A phenylalanine in a loop is the lone aromatic residue at this site on an anti-sigma factor antagonist from Catellatospora. Near it lie helices bearing leucines, serines and an arginine. The binder is a helical minibinder of 79 residues. All structures and binding outcomes here are computed, and none comes from an assay.

The target sequence: MSDSLAQVIVAEDRGRPVLRINGEVDMSNVDEVDEQLRSAAADTPSVLLDLTELGFLDSQGLRMIQRLADDNREKGKAMVVIAPESSVVGSLLALTGMDKTVDVRQALPD

The starting binder: MTRLEKAFEYLKKNGTPIQQKIARLLERQIKSPDDLEDFFEIAIEQDNDDLFDALWEIAQREGGVDLDGIAEARRRARQ

Structure prediction before any mutation:
């Protein structure tokens, strides 16, 4: 299946927008997901990206996350990724070392 | 079973504890030599020796990746 279904959801946590991705991200949909994330975050004061329910992420998806984090850092805009280490995506971020350059947390911050 | 699949099975069984963990996590992510190269780039960019070494073991057994080019890219990144 070359067209993996991913859904970008704008949710709210204590008045803050939270961007949540469900499903799977691979090279068949990564550009669309990237565009949706950037559009949803355009007017937010910071980015809270919740990957808790994301079931699959390939190398292109990892590059998407790193580019988004780098771009926000260049703008002085905070970005936090929620990905528990018990999840596949959280394990992948820890294993690759991306959690050293991307702010990855186990749960939504207070 | 492909050479790539055999390489992953070997590492899951015979690797160090960290290599076994890497193999179990990445066998679904890495289905081709191109995927191997993508993860090599990540390992180099992140200066992640454990990931690099595990990928190297897999790539040696798979045979389709330019390991000399990867080693050169690593040396340049470290300068």
């Amino acid at each position: 299946m070359s067209d993996s279904l991913a859904q970008v959801i704008v949710a709210e946590d204590r008045g803050r927008p939270v961007l949540r991705i469900n499903g799977e991200v691979d090279m068949s949909n990564v550009d669309e997901v990237d565009e949706q994330l950037r559009s949803a975050a355009a007017d937010t004061p910071s980015v809270l990206l919740d990957l808790t329910e994301l079931g699959f992420l390939d190398s292109q998806g990892l590059r998407m996350i790193q580019r988004l984090a780098d771009d926000n850092r260049e703008k002085g805009k905070a970005m936090v990724v929620i990905a528990p280490e018990s999840s596949v995506v959280g394990s992948l971020l820890a294993l690759t070392g991306m959690d050293k350059t991307v702010d990855v947390r186990q749960a939504l911050p207070d | 079973m492909t050479r790539l699949e055999k390489a992953f099975e070997y590492l899951k069984k015979n690797g160090t504890p960290i290599q076994q963990k890497i193999a179990r996590l990445l066998e679904r992510q890495i289905k081709s030599p191109d995927d191997l190269e993508d993860f090599f780039e990540i390992a180099i960019e992140q200066d992640n020796d454990d990931l690099f070494d595990a990928l190297w073991e897999i790539a040696q057994r798979e045979g389709g990746v330019d390991l000399d080019g990867i080693a050169e890219a690593r040396r340049r990144a470290r300068q």

Each design makes substitutions in the incumbent, the best binder so far, and is compared with it.

The binder's Arg28 rests on the target's Phe56, and its Ile42 on the target's Ser59, Leu62 and Thr96. Does R28Y with I42V reduce predicted binding?

Yes, it does. Tyr28 only grazes Phe56, and the shorter Val42 keeps just Thr96. Thinner packing at either position could be responsible.

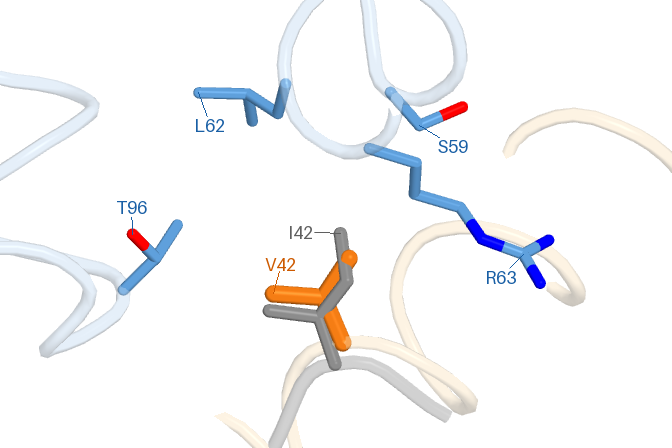
I42V beside the target's Ser59, Leu62, Arg63 and Thr96, with the old side chain gray, the new one orange and target residues blue. Throughout, dashed lines are the polar contacts of just the one model drawn; the discussion ignores those that don't recur across predictions.

Leu26, in the binder's second helix, lies against the target's Leu95. Should I expect L26I to leave binding intact, or change it?

Expect a change for the worse. Ile26 hardly reaches the target's Leu92 and Leu95. Isoleucine is equally hydrophobic but branches nearer the backbone, which may fit less well here.

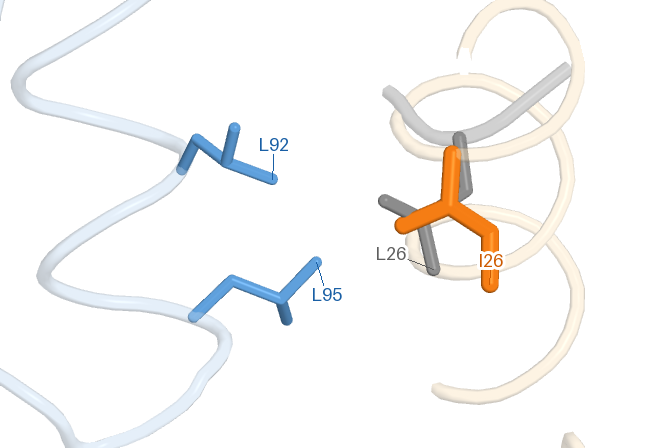
L26I with the target's Leu92 and Leu95.

The binder's Arg28 and Ile42 still cover the target's Phe56 and the patch around Leu62. Can you tell me whether predicted binding gets worse or better with R28H and I42K?

Much worse, most likely. No reliable bound arrangement emerges, so there are no contacts to read. Burying lysine's charge would plausibly be costly, but the histidine may contribute too.

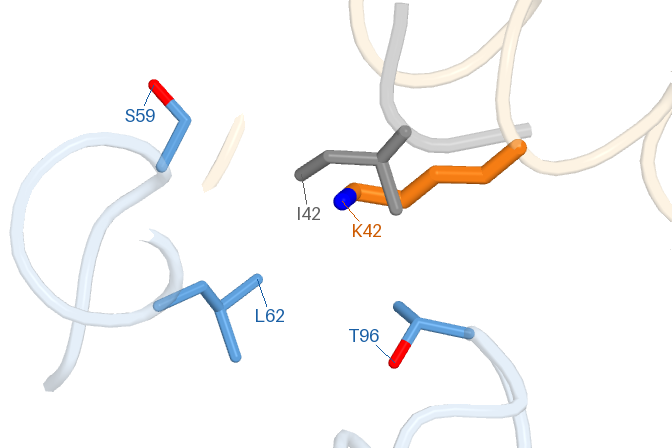
I42K with the target's Ser59, Leu62 and Thr96.

The binder's Gln29 touches the target's Phe56, and its loop residue Asn48 hydrogen-bonds to the backbone of the target's Leu95 and Thr96. Up, down or flat: how does Q29S with N48S affect predicted binding?

Up, by a lot, and this design becomes the incumbent. Ser29 keeps Phe56, adds the target's Asp58 and hydrogen-bonds to the backbone of its Leu57. Ser48 retains the bond to Leu95. Small polar side chains may let the binder settle closer, though the credit belongs to the pair.

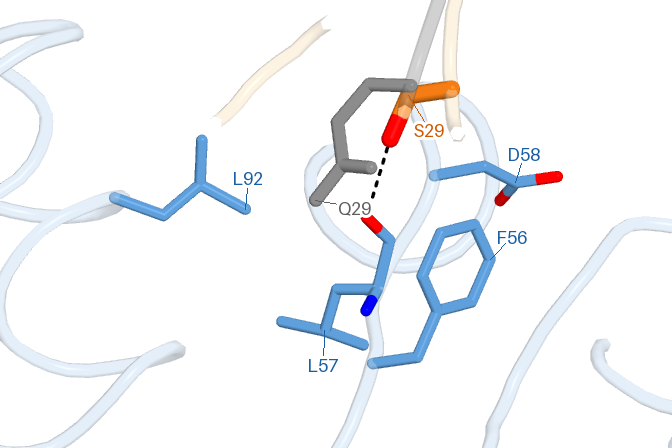
Q29S with the target's Phe56, Leu57, Asp58 and Leu92.

Asp38, in the binder's third helix, hydrogen-bonds to the target's Ser59. I'm deciding whether to order D38Y: is it predicted to bind better or worse than the incumbent?

Far worse. Tyr38 lies across the target's Ser59, Leu62 and Arg63 and bonds to the Arg63 backbone. However, the Ser59 hydrogen bond goes, as does the salt bridge from the binder's Glu41 to Arg63. A compact acid seems better suited to this spot beside an arginine.

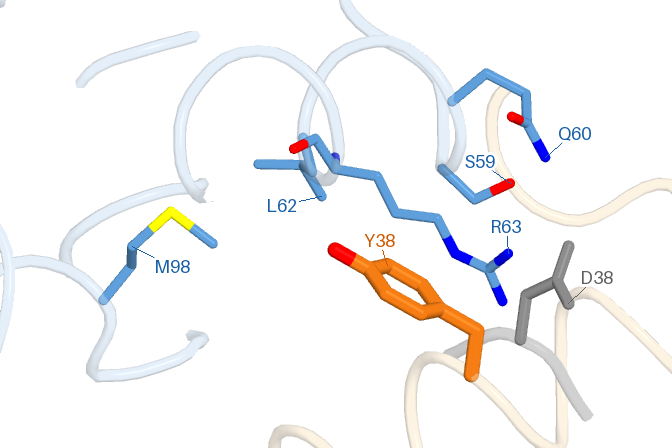
D38Y with the target's Ser59, Gln60, Leu62, Arg63 and Met98.

The binder's Leu25 leans on the target's Ser91, while its Asp38 bonds to the target's Ser59. Does L25E with D38L reduce modelled binding?

Yes, sharply. Glu25 hydrogen-bonds to Ser91 and touches the target's Leu95, while Leu38 meets Ser59 but cannot hydrogen-bond through its side chain. The pair puts a charge near a leucine and a hydrocarbon against a serine, and either could be a mismatch.

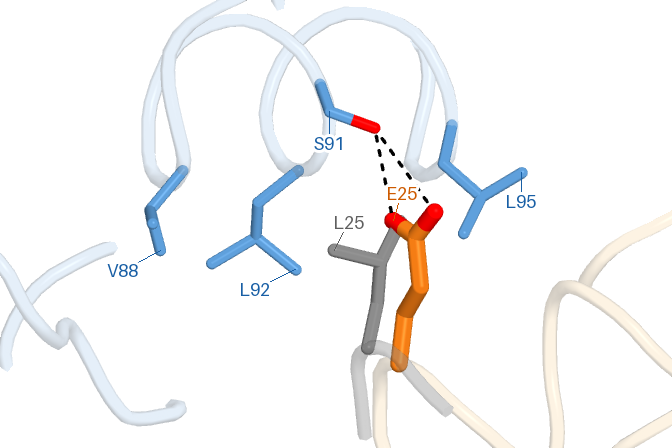
L25E with the target's Val88, Ser91, Leu92 and Leu95.

Next to the binder's Asp38 and its bond to the target's Ser59, the binder's Phe39 covers Ser59 and Leu62. Should I expect D38Y with F39L to leave binding intact, or change it?

Expect a large change for the worse. Tyr38 again lacks the Ser59 bond, and Leu39 scarcely meets Leu62. The binder's Asp35 now bonds to Ser59, apparently without compensating. D38Y alone already gives a large predicted drop, so the effect of F39L is unclear.

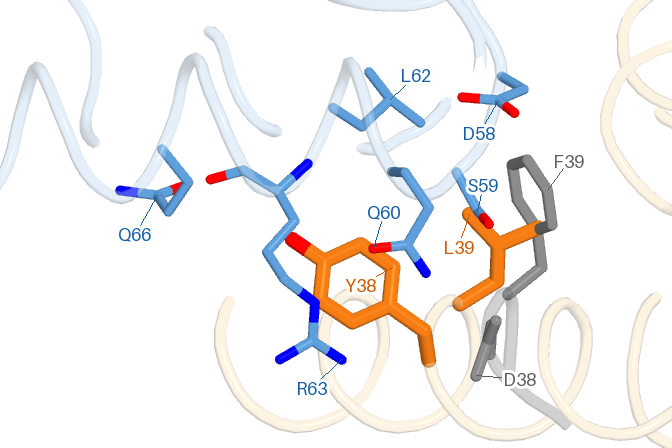
D38Y and F39L with the target's Asp58, Ser59, Gln60, Leu62, Arg63 and Gln66.

The binder's Glu41 forms a salt bridge with the target's Arg63. Does predicted binding get worse or better with E41D?

Most likely neither, so the incumbent stays. The shorter Asp41 only brushes Arg63, which suggests the bridge adds little, as is common for charge pairs exposed to water.

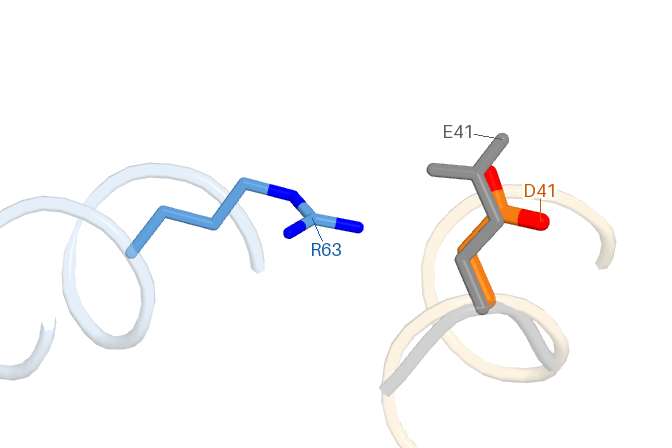
E41D with the target's Arg63.

The binder's Ser29 nestles against the target's Phe56 and Asp58 and bonds to its Leu57 backbone. Up, down or flat: what does S29F do to predicted binding?

Down, steeply. Phe29 contacts the target's Phe56, Leu57, Val88 and Leu92, but the hydrogen bond is gone. Elsewhere, the binder's Arg28 loses a salt bridge to the target's Glu24, and its Phe39 leaves the target's Leu62. The ring probably wedges the surfaces apart.

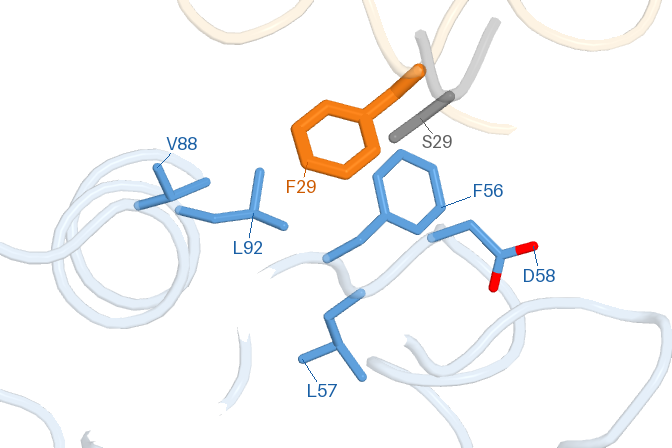
S29F with the target's Phe56, Leu57, Asp58, Val88 and Leu92.

The binder's Phe39 covers the target's Ser59 and Leu62. Its Gln46 bonds to the target's Gln66 and, through its backbone, Lys100, while touching Thr96, Gly97 and Met98. If I order F39A with Q46Y, should I expect better or worse binding than the incumbent's?

Much worse, by prediction. Ala39 makes no lasting contact, and the binder's Asp38 parts from Ser59. Tyr46 keeps the Gln66 bond but loses Thr96 and Lys100. A gap where Phe39 was is a plausible cause, though the tyrosine may share the blame.

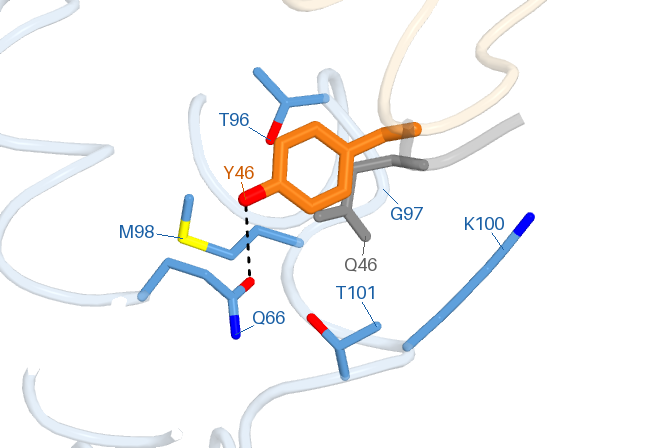
Q46Y with the target's Gln66, Thr96, Gly97, Met98, Lys100 and Thr101.

The binder's Leu25 touches the target's Ser91, and its Ser29 bonds to the backbone of the target's Leu57. Does L25Y with S29V reduce predicted binding?

Yes, greatly. Tyr25 lies on the target's Val88 and Leu92 instead. Val29 touches the target's Phe56 and Asp58 but has no hydroxyl to offer Leu57. Added bulk at either position may hinder a close approach.

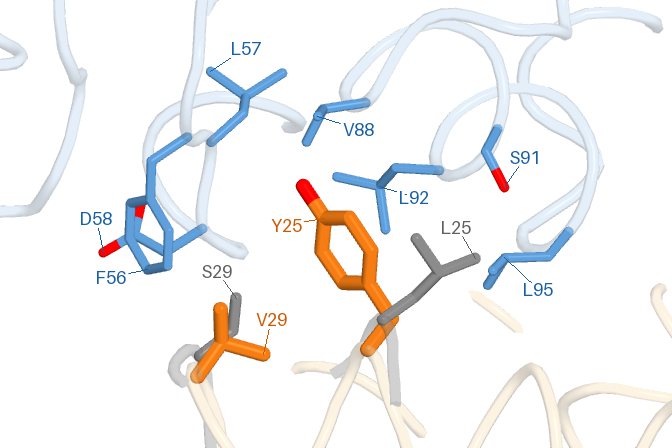
L25Y and S29V with the target's Phe56, Leu57, Asp58, Val88, Ser91, Leu92 and Leu95.

Gln46 ends the binder's third helix, touching the target's Gln66, Thr96, Gly97, Met98 and Lys100. Should I expect Q46G to leave binding intact, or change it?

Expect a change for the better, making this design the incumbent. Gly46 keeps only the backbone bond to Lys100, but the binder's Ser48 now rests on Thr96 and its Leu51 on the target's Leu95. Glycine's small size or flexibility may help the following loop seat itself.

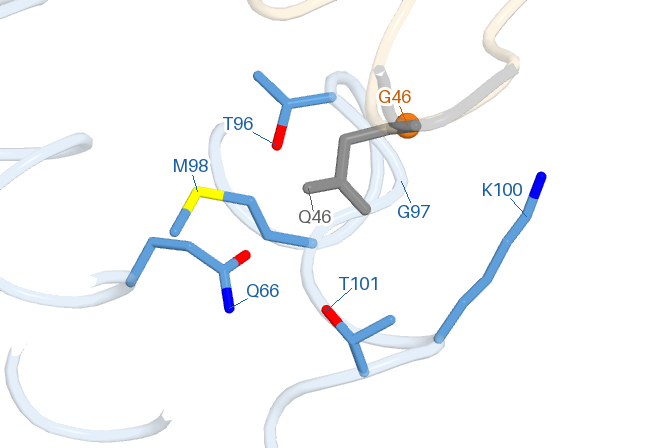
Q46G with the target's Gln66, Thr96, Gly97, Met98, Lys100 and Thr101.

The binder's Leu25 now lies on the target's Ser91 and Leu92, and the backbone of its Asp47 bonds to the target's Lys100. Is predicted binding worse or better with L25F and D47V?

Worse, most likely. Phe25 trades Leu92 for the target's Leu95, which the binder's Leu51 no longer touches. Val47 preserves the backbone bond. The ring may crowd its neighbours, or valine may suit the loop poorly.

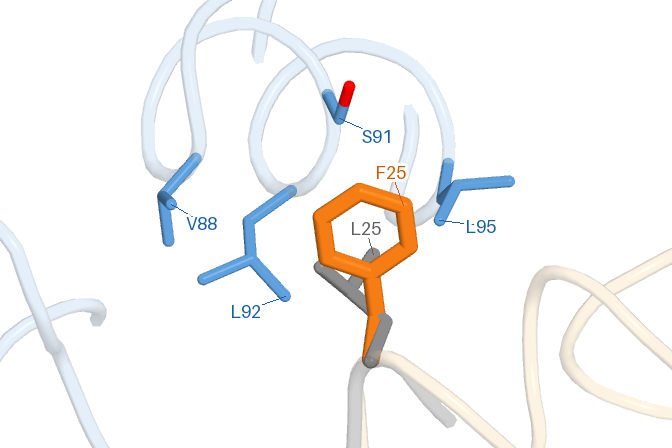
L25F with the target's Val88, Ser91, Leu92 and Leu95.

The binder's Lys21 just skims the target's Ser91, and its Phe39 sits on the target's Ser59 and Leu62. Up, down or flat: how does K21E with F39Y affect modelled binding?

Flat, and the incumbent stays. Glu21 remains marginal, while Tyr39 gives up Leu62 but hydrogen-bonds to the Ser59 backbone, perhaps an even trade. The binder's Ser29 loses its bond to the target's Leu57, so that bond alone seems not to be decisive.

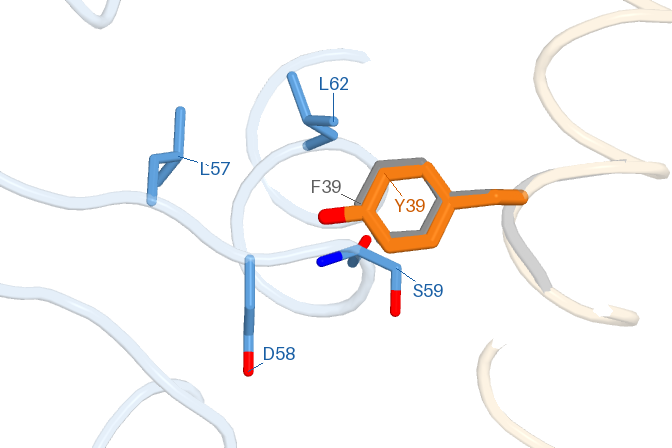
F39Y with the target's Leu57, Asp58, Ser59 and Leu62.

The binder's Glu41 still pairs with the target's Arg63. I'm considering E41F: is it predicted to bind better or worse than the incumbent?

Neither, it's about the same. Phe41 makes only glancing contact with Arg63. With both aspartate and phenylalanine tolerated, this position appears to lie at a forgiving edge.

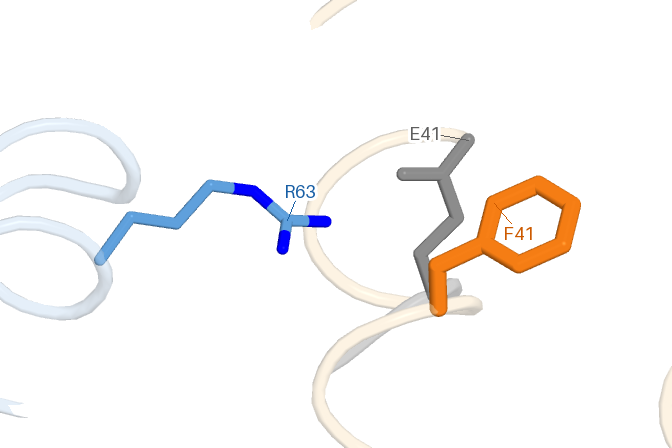
E41F with the target's Arg63.

The binder's Ile22 touches the target's Leu95, and Leu51, in its fourth helix, touches both Leu95 and Thr96. Does I22E with L51Y reduce predicted binding?

Yes, heavily. The new residues keep those partners, but the binder's Gly46 loses the target's Lys100 and its Ser48 leaves Thr96. A charge against Leu95 could be costly, or the larger tyrosine could be displacing the loop.

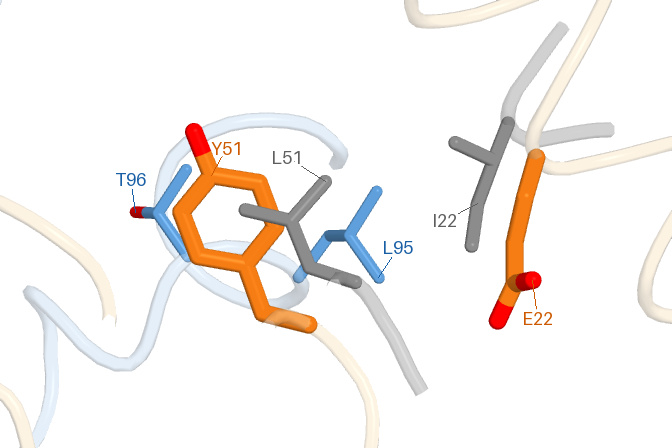
L51Y and I22E with the target's Leu95 and Thr96.

The binder's Lys21 lies at the fringe, hardly meeting the target's Ser91. Should I expect K21E alone to leave binding intact, or change it?

Expect it to stay intact, with the incumbent unchanged. Glu21 has no persistent target contact, which probably explains why reversing the charge matters so little.

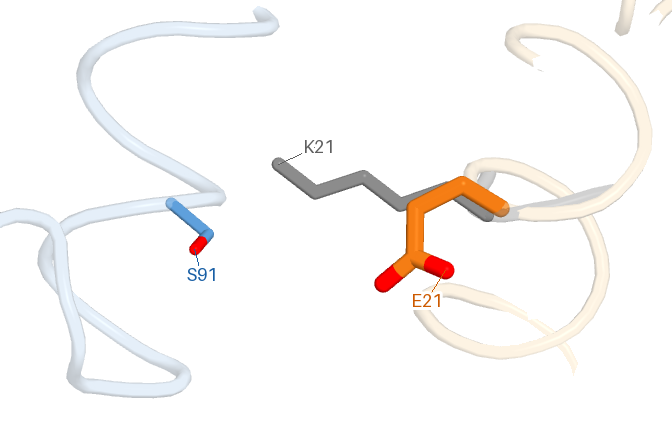
K21E with the target's Ser91.

The binder's Arg28 rests on the target's Phe56 and forms a salt bridge with its Glu24, while the binder's Leu51 covers the target's Leu95 and Thr96. Does predicted binding get worse or better with R28Y and L51I?

Worse, most likely. Tyr28 loses the bridge and makes little contact with Phe56, whereas Ile51 keeps leucine's partners. That points toward losing the arginine, although R28Y is never tested alone.

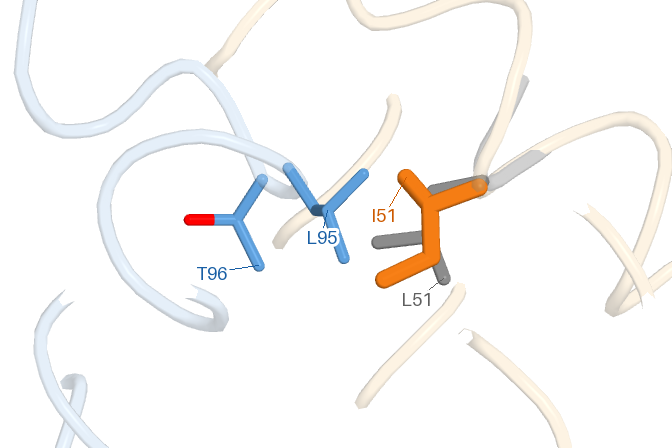
L51I with the target's Leu95 and Thr96.

The binder's Gly46 bonds through its backbone to the target's Lys100. Up, down or flat: how does G46S affect predicted binding?

Down, a long way. Ser46 keeps that bond, adds one to the backbone of the target's Thr96 and touches its Gly97, yet the binder's Ser48 comes off Thr96. Since glycine also outdoes glutamine, this turn may prefer having no side chain, though the contacts don't explain the size of the drop.

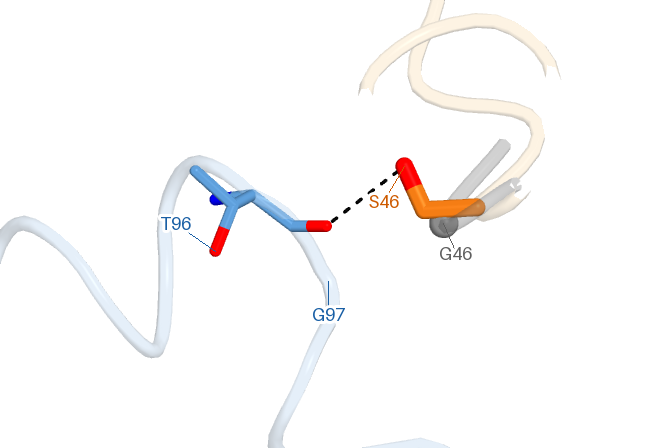
G46S with the target's Thr96 and Gly97.

The best design overall carries Q29S, N48S and Q46G, and is predicted to bind far better than the start, with a confidently modelled interface.

Its sequence: MTRLEKAFEYLKKNGTPIQQKIARLLERSIKSPDDLEDFFEIAIEGDSDDLFDALWEIAQREGGVDLDGIAEARRRARQ

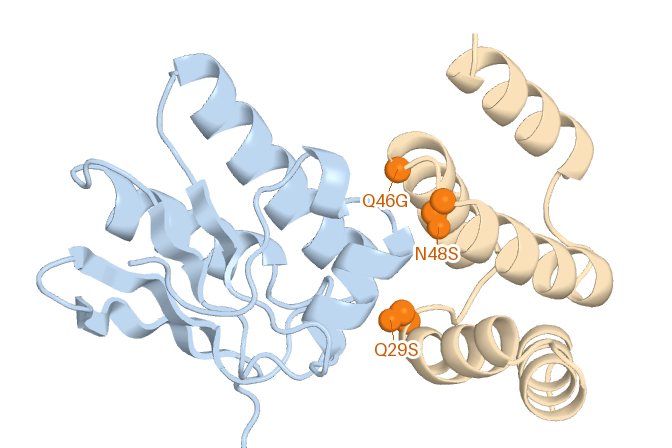
The whole final complex, with the target pale blue, the binder pale orange and the side chains that differ from the start as orange spheres.

What, then, does this target want from a binder? The predictions favor aliphatic side chains against its Leu62, Leu92, Leu95 and Thr96, supplied by the binder's Ile22, Leu25, Ile42 and Leu51, with leucine preferred to isoleucine at position 26. They also favor an aromatic ring at binder position 39 and Arg28 beside the target's Glu24 and Phe56. Most of these preferences are inferred from paired substitutions.

Near the target's exposed backbone, the predictions favor small binder residues: Ser29 by the target's Leu57, and Gly46 and Ser48 along the stretch from its Leu95 to Lys100. The binder's Asp38 suits the target's Ser59 and Arg63, while binder positions 21 and 41 look permissive. The predictions argue against large rings at binder positions 29 and 38, a side chain at 46, and probably charges on the hydrophobic patch, even when such substitutions add contacts.